# Designing a minibinder for SecB, candidate by candidate

The target is the bacterial protein-export protein SecB.

Target sequence: MTENAQAAQPVFSIEKLYVKDLSLEVPNAPKIFLDRENPQINVQLRTEASNVDEGVFEVTLTVTVSSKLPEDRTVFLVEVAQAGIFQIRNIPEGDLEAVMMIGCPNILFPYARESVSDAITRAGFQPVVLAPVNFESLYQAQQQQQAAAAAQAGELPIQ

Starting binder sequence: MVILVMQQRELEGDEIEVIQGIMRKYDDGTFENDIKIYYVKTVEEAEKYEKEFEKLAEELLKNQ

The two are predicted to dock like this:
Amino acid sequence: MTENAQAAQPVFSIEKLYVKDLSLEVPNAPKIFLDRENPQINVQLRTEASNVDEGVFEVTLTVTVSSKLPEDRTVFLVEVAQAGIFQIRNIPEGDLEAVMMIGCPNILFPYARESVSDAITRAGFQPVVLAPVNFESLYQAQQQQQAAAAAQAGELPIQ
Amino acid sequence: MVILVMQQRELEGDEIEVIQGIMRKYDDGTFENDIKIYYVKTVEEAEKYEKEFEKLAEELLKNQ
Repeated sequence: MTENAQAAQPVFSIEKLYVKDLSLEVPNAPKIFLDRENPQINVQLRTEASNVDEGVFEVTLTVTVSSKLPEDRTVFLVEVAQAGIFQIRNIPEGDLEAVMMIGCPNILFPYARESVSDAITRAGFQPVVLAPVNFESLYQAQQQQQAAAAAQAGELPIQ
Repeated sequence: MVILVMQQRELEGDEIEVIQGIMRKYDDGTFENDIKIYYVKTVEEAEKYEKEFEKLAEELLKNQ
């Protein structure tokens, strides 16, 4: 007879890290290696989260790096889907999103960054080392934008 | 639900990092956070990306 009034301890652990997808394209080889113009690098990050079992989540950070010359001529295209299986238990429900939007991507990003750089080097180009991403700052900005939109809707219900 | 954000910061060597984010939240608690990052050398080029994102944002919010 005892329902312990003390809350269970928070759990955050990394069960596994793995690459779900890795692609590399150099569609305009070999002539592209003769081009001396400086390409523009574009980066896309996509974070997805799904529940795979009670308190167990797969978080995937997909990094897509493109290098392009004028007139949309592709130098290379690299995509890495870096995933992890995380146990996340006994935390307030309102904190789960932040863990998956900040904590998990922060863990995954260095692995994805290294995979991207390695792929670019294997393609015969100078490596591109991605600058650090401040996932906390991005999440805070998104939360502020969401709060601002809700406040405007609540203050001006003229329709 | 779609949430849109843009940030800029200056990096070493006079490079400007332009960050544009689109977050989609779904009713089942899943989410997708799509972030694009551009590296440009001039304020004019950064402003070009900012204006293009503002137009995209208007289109996405009209369809919400």

All structures and effects described here are predicted by models, and none has been checked by experiment.

## 1. Y38->F

What happens when Y38->F removes a hydroxyl group from the binder's third strand?

Result: The replacement is computed to be neutral, so the starting design remains the incumbent. Binder Y38 rests against target N42, whereas F38 only grazes it, which suggests that a close fit here matters little.

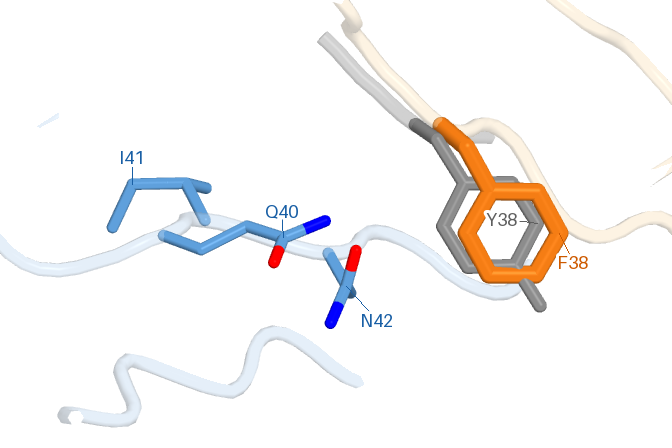
Binder Y38->F is shown with the old side chain in gray, the new one in orange, and target Q40, I41 and N42 in blue. The close-ups each come from a single predicted structure, whose polar contacts are dashed; the text follows the consensus of the predictions, so the two can differ.

## 2. D34->K

How does reversing a charge on the same binder strand, with D34->K, affect the design?

Result: It is predicted to diminish binding and is dropped. Binder D34 lightly brushes target Q44, L45 and R46, while the K34 candidate cannot be placed reliably on SecB. Repulsion between lysine and the positive target R46 is a plausible cause.

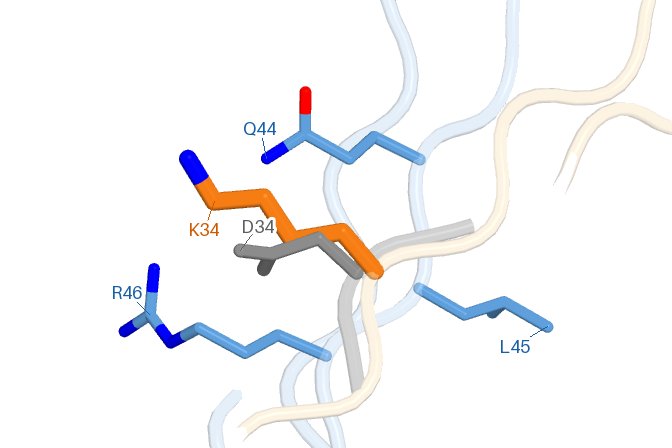
Binder D34->K appears beside target Q44, L45 and R46.

## 3. F31->Y + E45->D

What follows from F31->Y + E45->D, which adds a hydroxyl on the binder's third strand and shortens an acidic side chain in its helix?

Result: Predicted binding is about the same, and the incumbent stays. Binder Y31 keeps the contacts of F31 with target A49, M100 and M101, adding packing against target E97 and a backbone hydrogen bond with A49. Binder position 45 has no steady target contact in either form. Extra contacts need not make a better design.

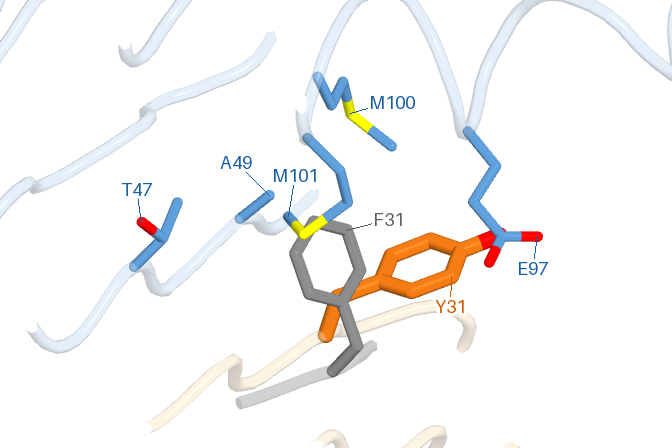
Binder F31->Y is shown among target T47, A49, E97, M100 and M101.

## 4. Q7->L

Does it matter if Q7->L puts a hydrophobic side chain on the binder's first strand?

Result: It is expected to make little difference and is not kept. Binder Q7 skims target S137, L138 and A141. Leucine settles against the nonpolar L138 and A141, and binder F31 gains contact with target T47. The chemistry looks suitable, yet brings no clear advantage.

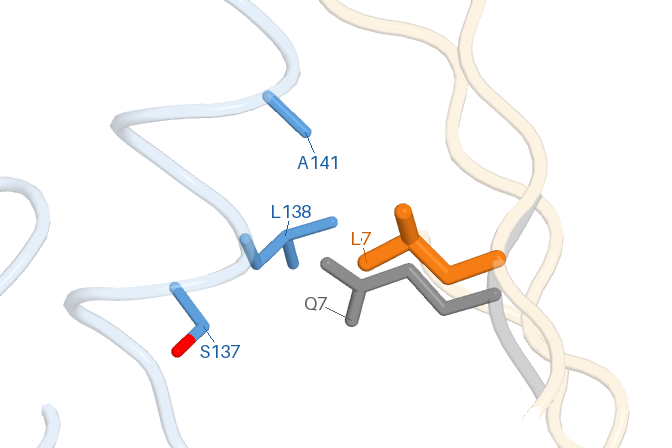
Binder Q7->L is drawn with target S137, L138 and A141.

## 5. Y49->K

What does Y49->K do by exchanging a ring in the binder's helix for a flexible, charged chain?

Result: The computed effect is negligible, and the incumbent holds. Binder Y49 hydrogen-bonds to target Q40, while K49 finds no lasting partner on SecB. That bond appears dispensable.

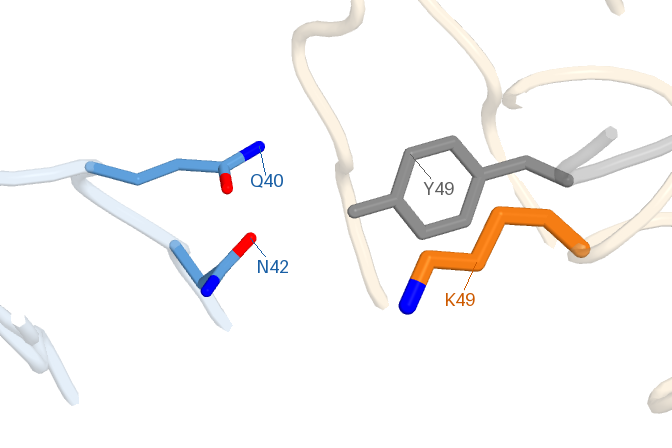
Binder Y49->K appears with target Q40 and N42.

## 6. I3->V

How does the design respond when I3->V trims one carbon from a side chain on the binder's first strand?

Result: Binding is predicted to hold steady, so I3 stays. Valine touches target Q142, Q145 and Q146 as isoleucine does, and binder F31 picks up target T47. Either branched side chain seems adequate against this target helix.

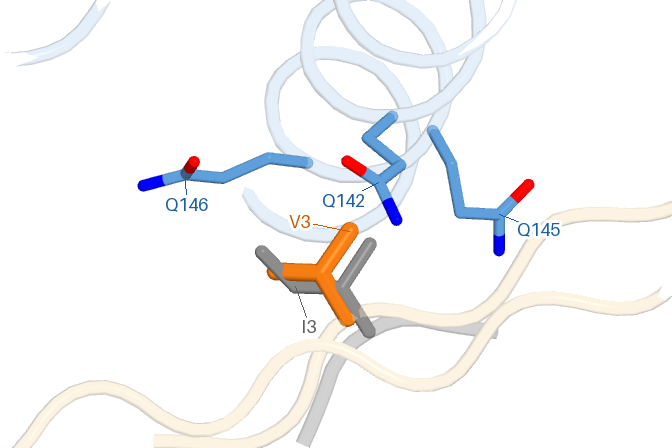
Binder I3->V is shown alongside target Q142, Q145 and Q146.

## 7. N33->T

What if N33->T places a different small polar residue in the binder's third strand?

Result: This replacement is computed to be unfavorable and is set aside. Binder N33 pairs its backbone with target T47, touches target M101 and hydrogen-bonds to target Q142. With T33, no dependable bound arrangement emerges. Threonine may lack the reach and bonding geometry of the amide.

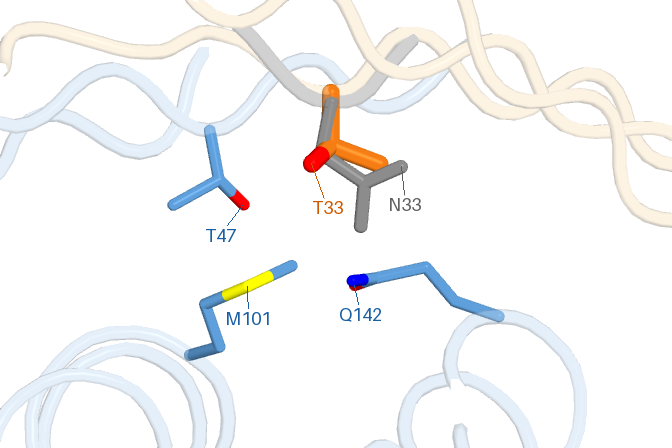
Binder N33->T is drawn with target T47, M101 and Q142.

## 8. L4->V + I35->V

What comes of shrinking hydrophobic residues on the binder's first and third strands with L4->V + I35->V?

Result: The pair is expected to neither help nor hurt, and is not adopted. Binder position 4 still only grazes target Q145. Binder V35 keeps its backbone bond to target L45 and its contact with target L138, but no longer packs against L45. Binder F31 also gains target T47. The smaller side chains seem tolerated here.

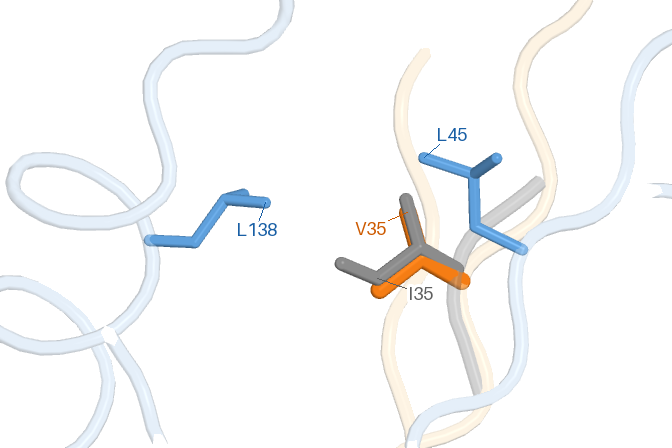
Binder I35->V appears with target L45 and L138.

## 9. N33->L

How does N33->L fare, giving the binder a side chain of similar shape without the polar group?

Result: It is expected to hurt, and N33 remains. The L33 candidate has no trustworthy placement to compare with the contacts of N33 at target T47, M101 and Q142. Since threonine and leucine both fall short, the amide itself probably matters, perhaps through its bond to target Q142.

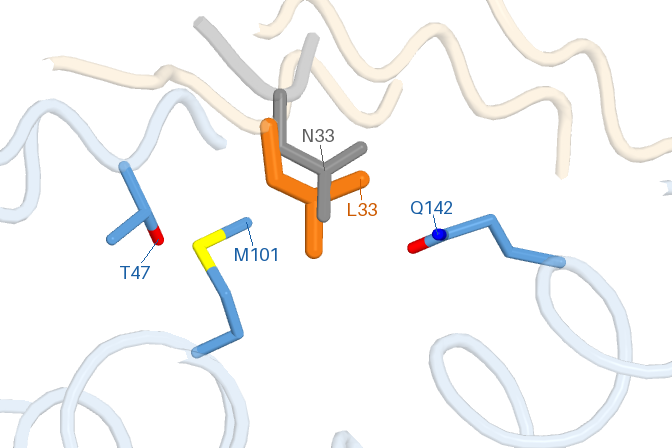
Binder N33->L is shown near target T47, M101 and Q142.

## 10. F31->I + K36->N

What is the effect of F31->I + K36->N, which takes a ring and a positive charge off the binder's third strand?

Result: The pair is predicted to boost binding, and this candidate becomes the incumbent. Where binder F31 lies against target A49, M100 and M101, I31 lies against target E97 and M101 and forms a backbone hydrogen bond with A49. Binder N36 retains the contact of K36 with target Q44 and adds a hydrogen bond to it.

Elsewhere, binder M23 gains target Y139, binder I3 loses target Q145, and binder N33 loses target M101. Longer strand pairing may contribute, although candidate 3 makes the same backbone bond without benefit. Neither replacement can be credited alone.

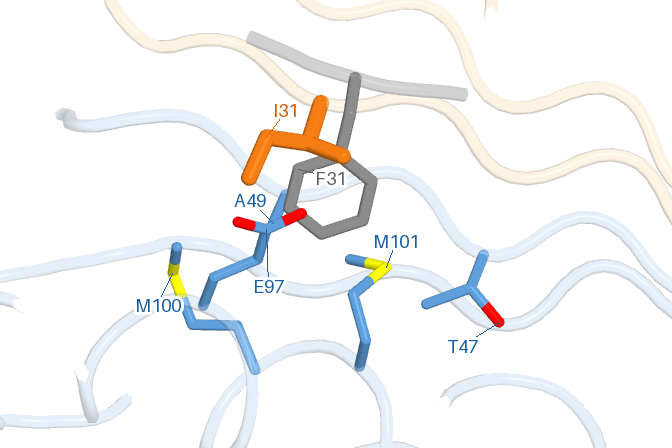
Binder F31->I is drawn among target T47, A49, E97, M100 and M101.

## 11. E32->I

What happens when E32->I swaps an acid on the binder's third strand for a branched hydrophobic residue?

Result: The replacement is computed to be favorable and joins the incumbent. Binder E32 forms a salt bridge with target R46 but also sits against the negative target E48. I32 packs against both, while binder I35 loses its packing on target L45. Relief of repulsion, together with isoleucine's preference for strands, may outweigh the lost salt bridge.

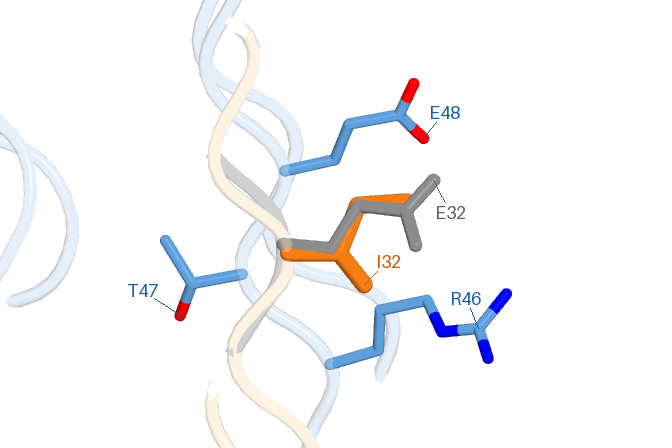
Binder E32->I appears beside target R46, T47 and E48.

## 12. D34->Y + I35->V

How do the neighboring replacements D34->Y + I35->V play out on the binder's third strand?

Result: They are predicted to diminish binding sharply and are discarded. In this incumbent, binder D34 packs against target R46 and forms a salt bridge with it; Y34 keeps only the packing. Binder V35 preserves the backbone bond to target L45 and the contact with target L138, and adds packing against L45. Binder R9 gains a hydrogen bond to the backbone of target P132, and binder T30 loses target S50.

The missing salt bridge is a reasonable suspect, given that D34->K is also unfavorable and I35->V is tolerated in candidate 8. However, D34->Y is not tested alone, so the cause remains uncertain.

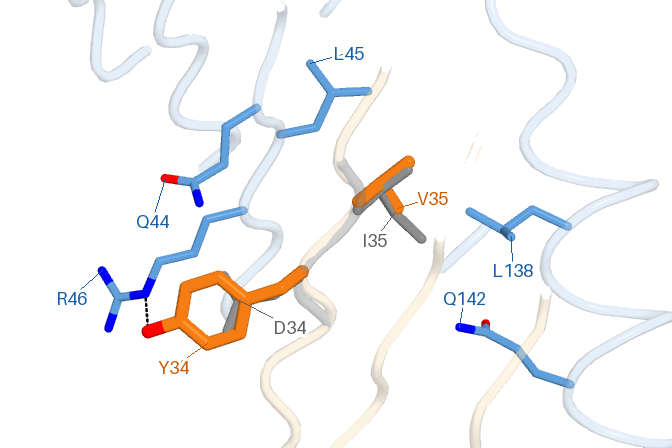
Binder D34->Y + I35->V is shown with target Q44, L45, R46, L138 and Q142.

## 13. N36->D

Does turning an amide into an acid with N36->D alter how the binder's third strand performs?

Result: The replacement is computed to be neutral, and N36 is retained. Binder N36 now only brushes target V43 and Q44, whereas D36 hydrogen-bonds to Q44. Such a bond may gain little because water can satisfy the same groups.

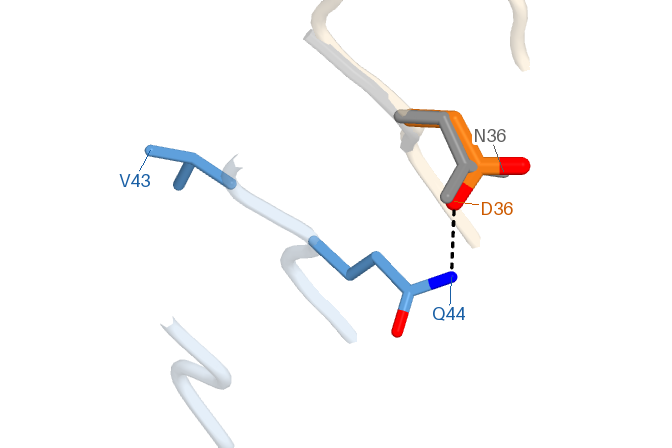
Binder N36->D is drawn next to target V43 and Q44.

## 14. V2->K

What does V2->K do by placing a charge near the start of the binder's first strand?

Result: It is predicted to boost binding greatly and is carried into the incumbent. Binder V2 has no steady target contact and K2 scarcely reaches target Q146, so direct contact does not explain the gain.

The neighbors change more. Binder I3 loses target Q142 and Q146, and binder V5 loses target A141, while binder L4 gains target Q146 and binder M6 gains target A141 and Q142. Side chains alternate between the faces of a strand, so this switch from odd to even positions suggests that the strand shifts or turns. Lysine's preference for water may encourage the move.

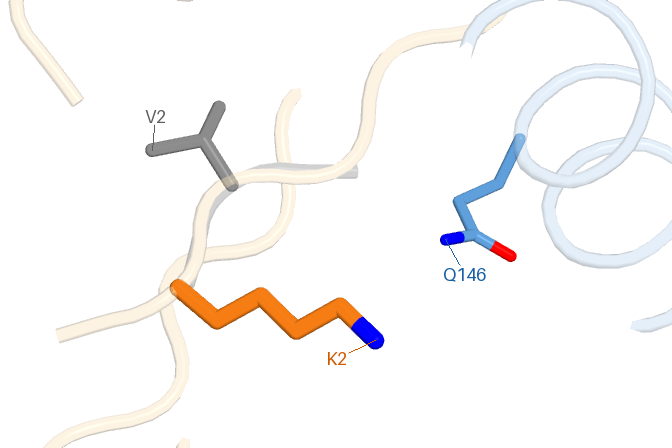
Binder V2->K is shown near target Q146, with the old binder laid onto the new pose.

## 15. V5->P + Q7->D

What follows when V5->P + Q7->D brings a proline and an acid into the binder's first strand?

Result: The pair is expected to hurt badly, so the incumbent stands. Binder V5 skims target Q142 and Q145, and P5 skims target Q146 instead. Binder position 7 keeps its backbone hydrogen bond to target Q145. These small differences do not account for the loss. Proline lacks a backbone amide hydrogen and aspartate is a poor strand former, so either or both may disturb the strand.

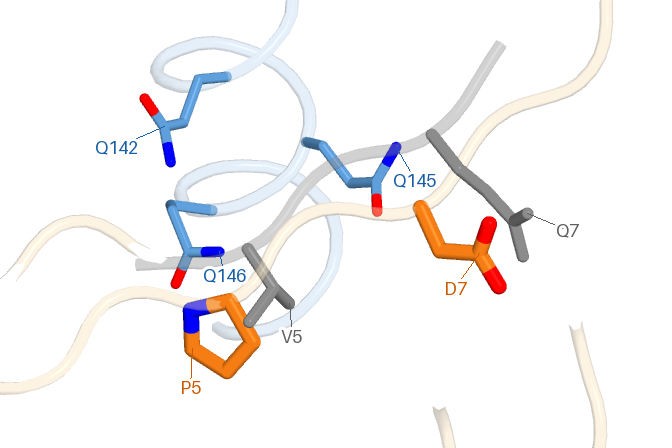
Binder V5->P + Q7->D appears with target Q142, Q145 and Q146.

## 16. K62->T

How does K62->T, near the end of the binder's helix, affect the design?

Result: Predicted binding is essentially unchanged, and K62 stays. Neither side chain makes steady contact with SecB, which fits the lack of effect.

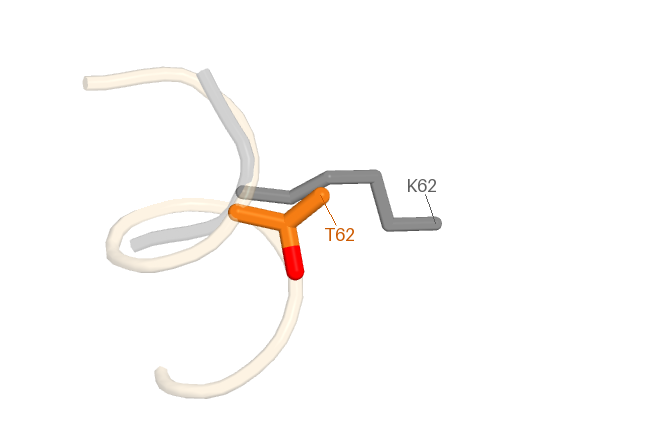
Binder K62->T is shown with no target residue close enough to be drawn.

## What the predictions favor against SecB

The best design is candidate 14, which carries V2->K + F31->I + E32->I + K36->N and is predicted to bind far better than the start.

Final binder sequence: MKILVMQQRELEGDEIEVIQGIMRKYDDGTIINDINIYYVKTVEEAEKYEKEFEKLAEELLKNQ

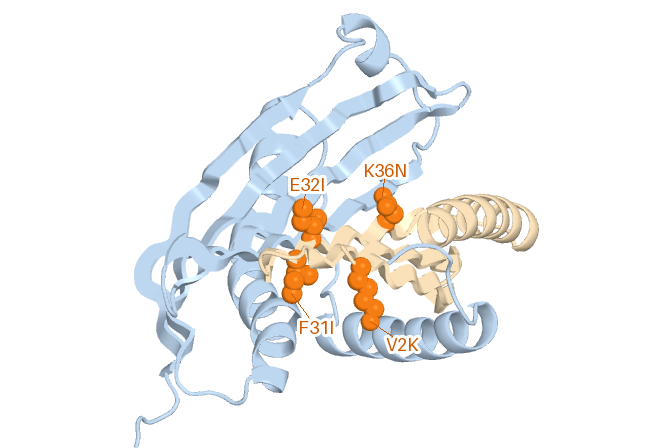
The whole final complex shows the target in pale blue and the binder in pale orange, with side chains that differ from the start as orange spheres.

The predictions favor a binder whose third strand pairs with a strand of SecB. In the confidently modelled final interface, binder I31, N33, I35 and I37 make backbone hydrogen bonds with target A49, T47, L45 and V43, respectively. Along this strand, the preferred side chains are an uncharged, branched I32 against target R46 and E48, an amide at binder position 33, and an acidic D34 beside target R46. Binder I31 and N36 are favored as a pair, with I31 on target E97 and M101 and N36 on target Q44.

Against the target's helices, the modelled contacts come mostly from hydrophobic side chains. Binder I19 and I35 cover target L138, and binder M23 meets target M101, Y139 and Q142. Binder L4 and M6 lie along the target helix from A141 to Q146, an arrangement that appears with lysine at binder position 2. Binder K25 adds a salt bridge to target E97, though it, I19 and M23 are never varied.

The predictions argue against threonine or leucine at binder position 33, lysine at 34, and the combinations D34->Y + I35->V and V5->P + Q7->D. The candidates that alter binder positions 38, 45, 49 and 62 show little computed change, suggesting that those sites offer more freedom.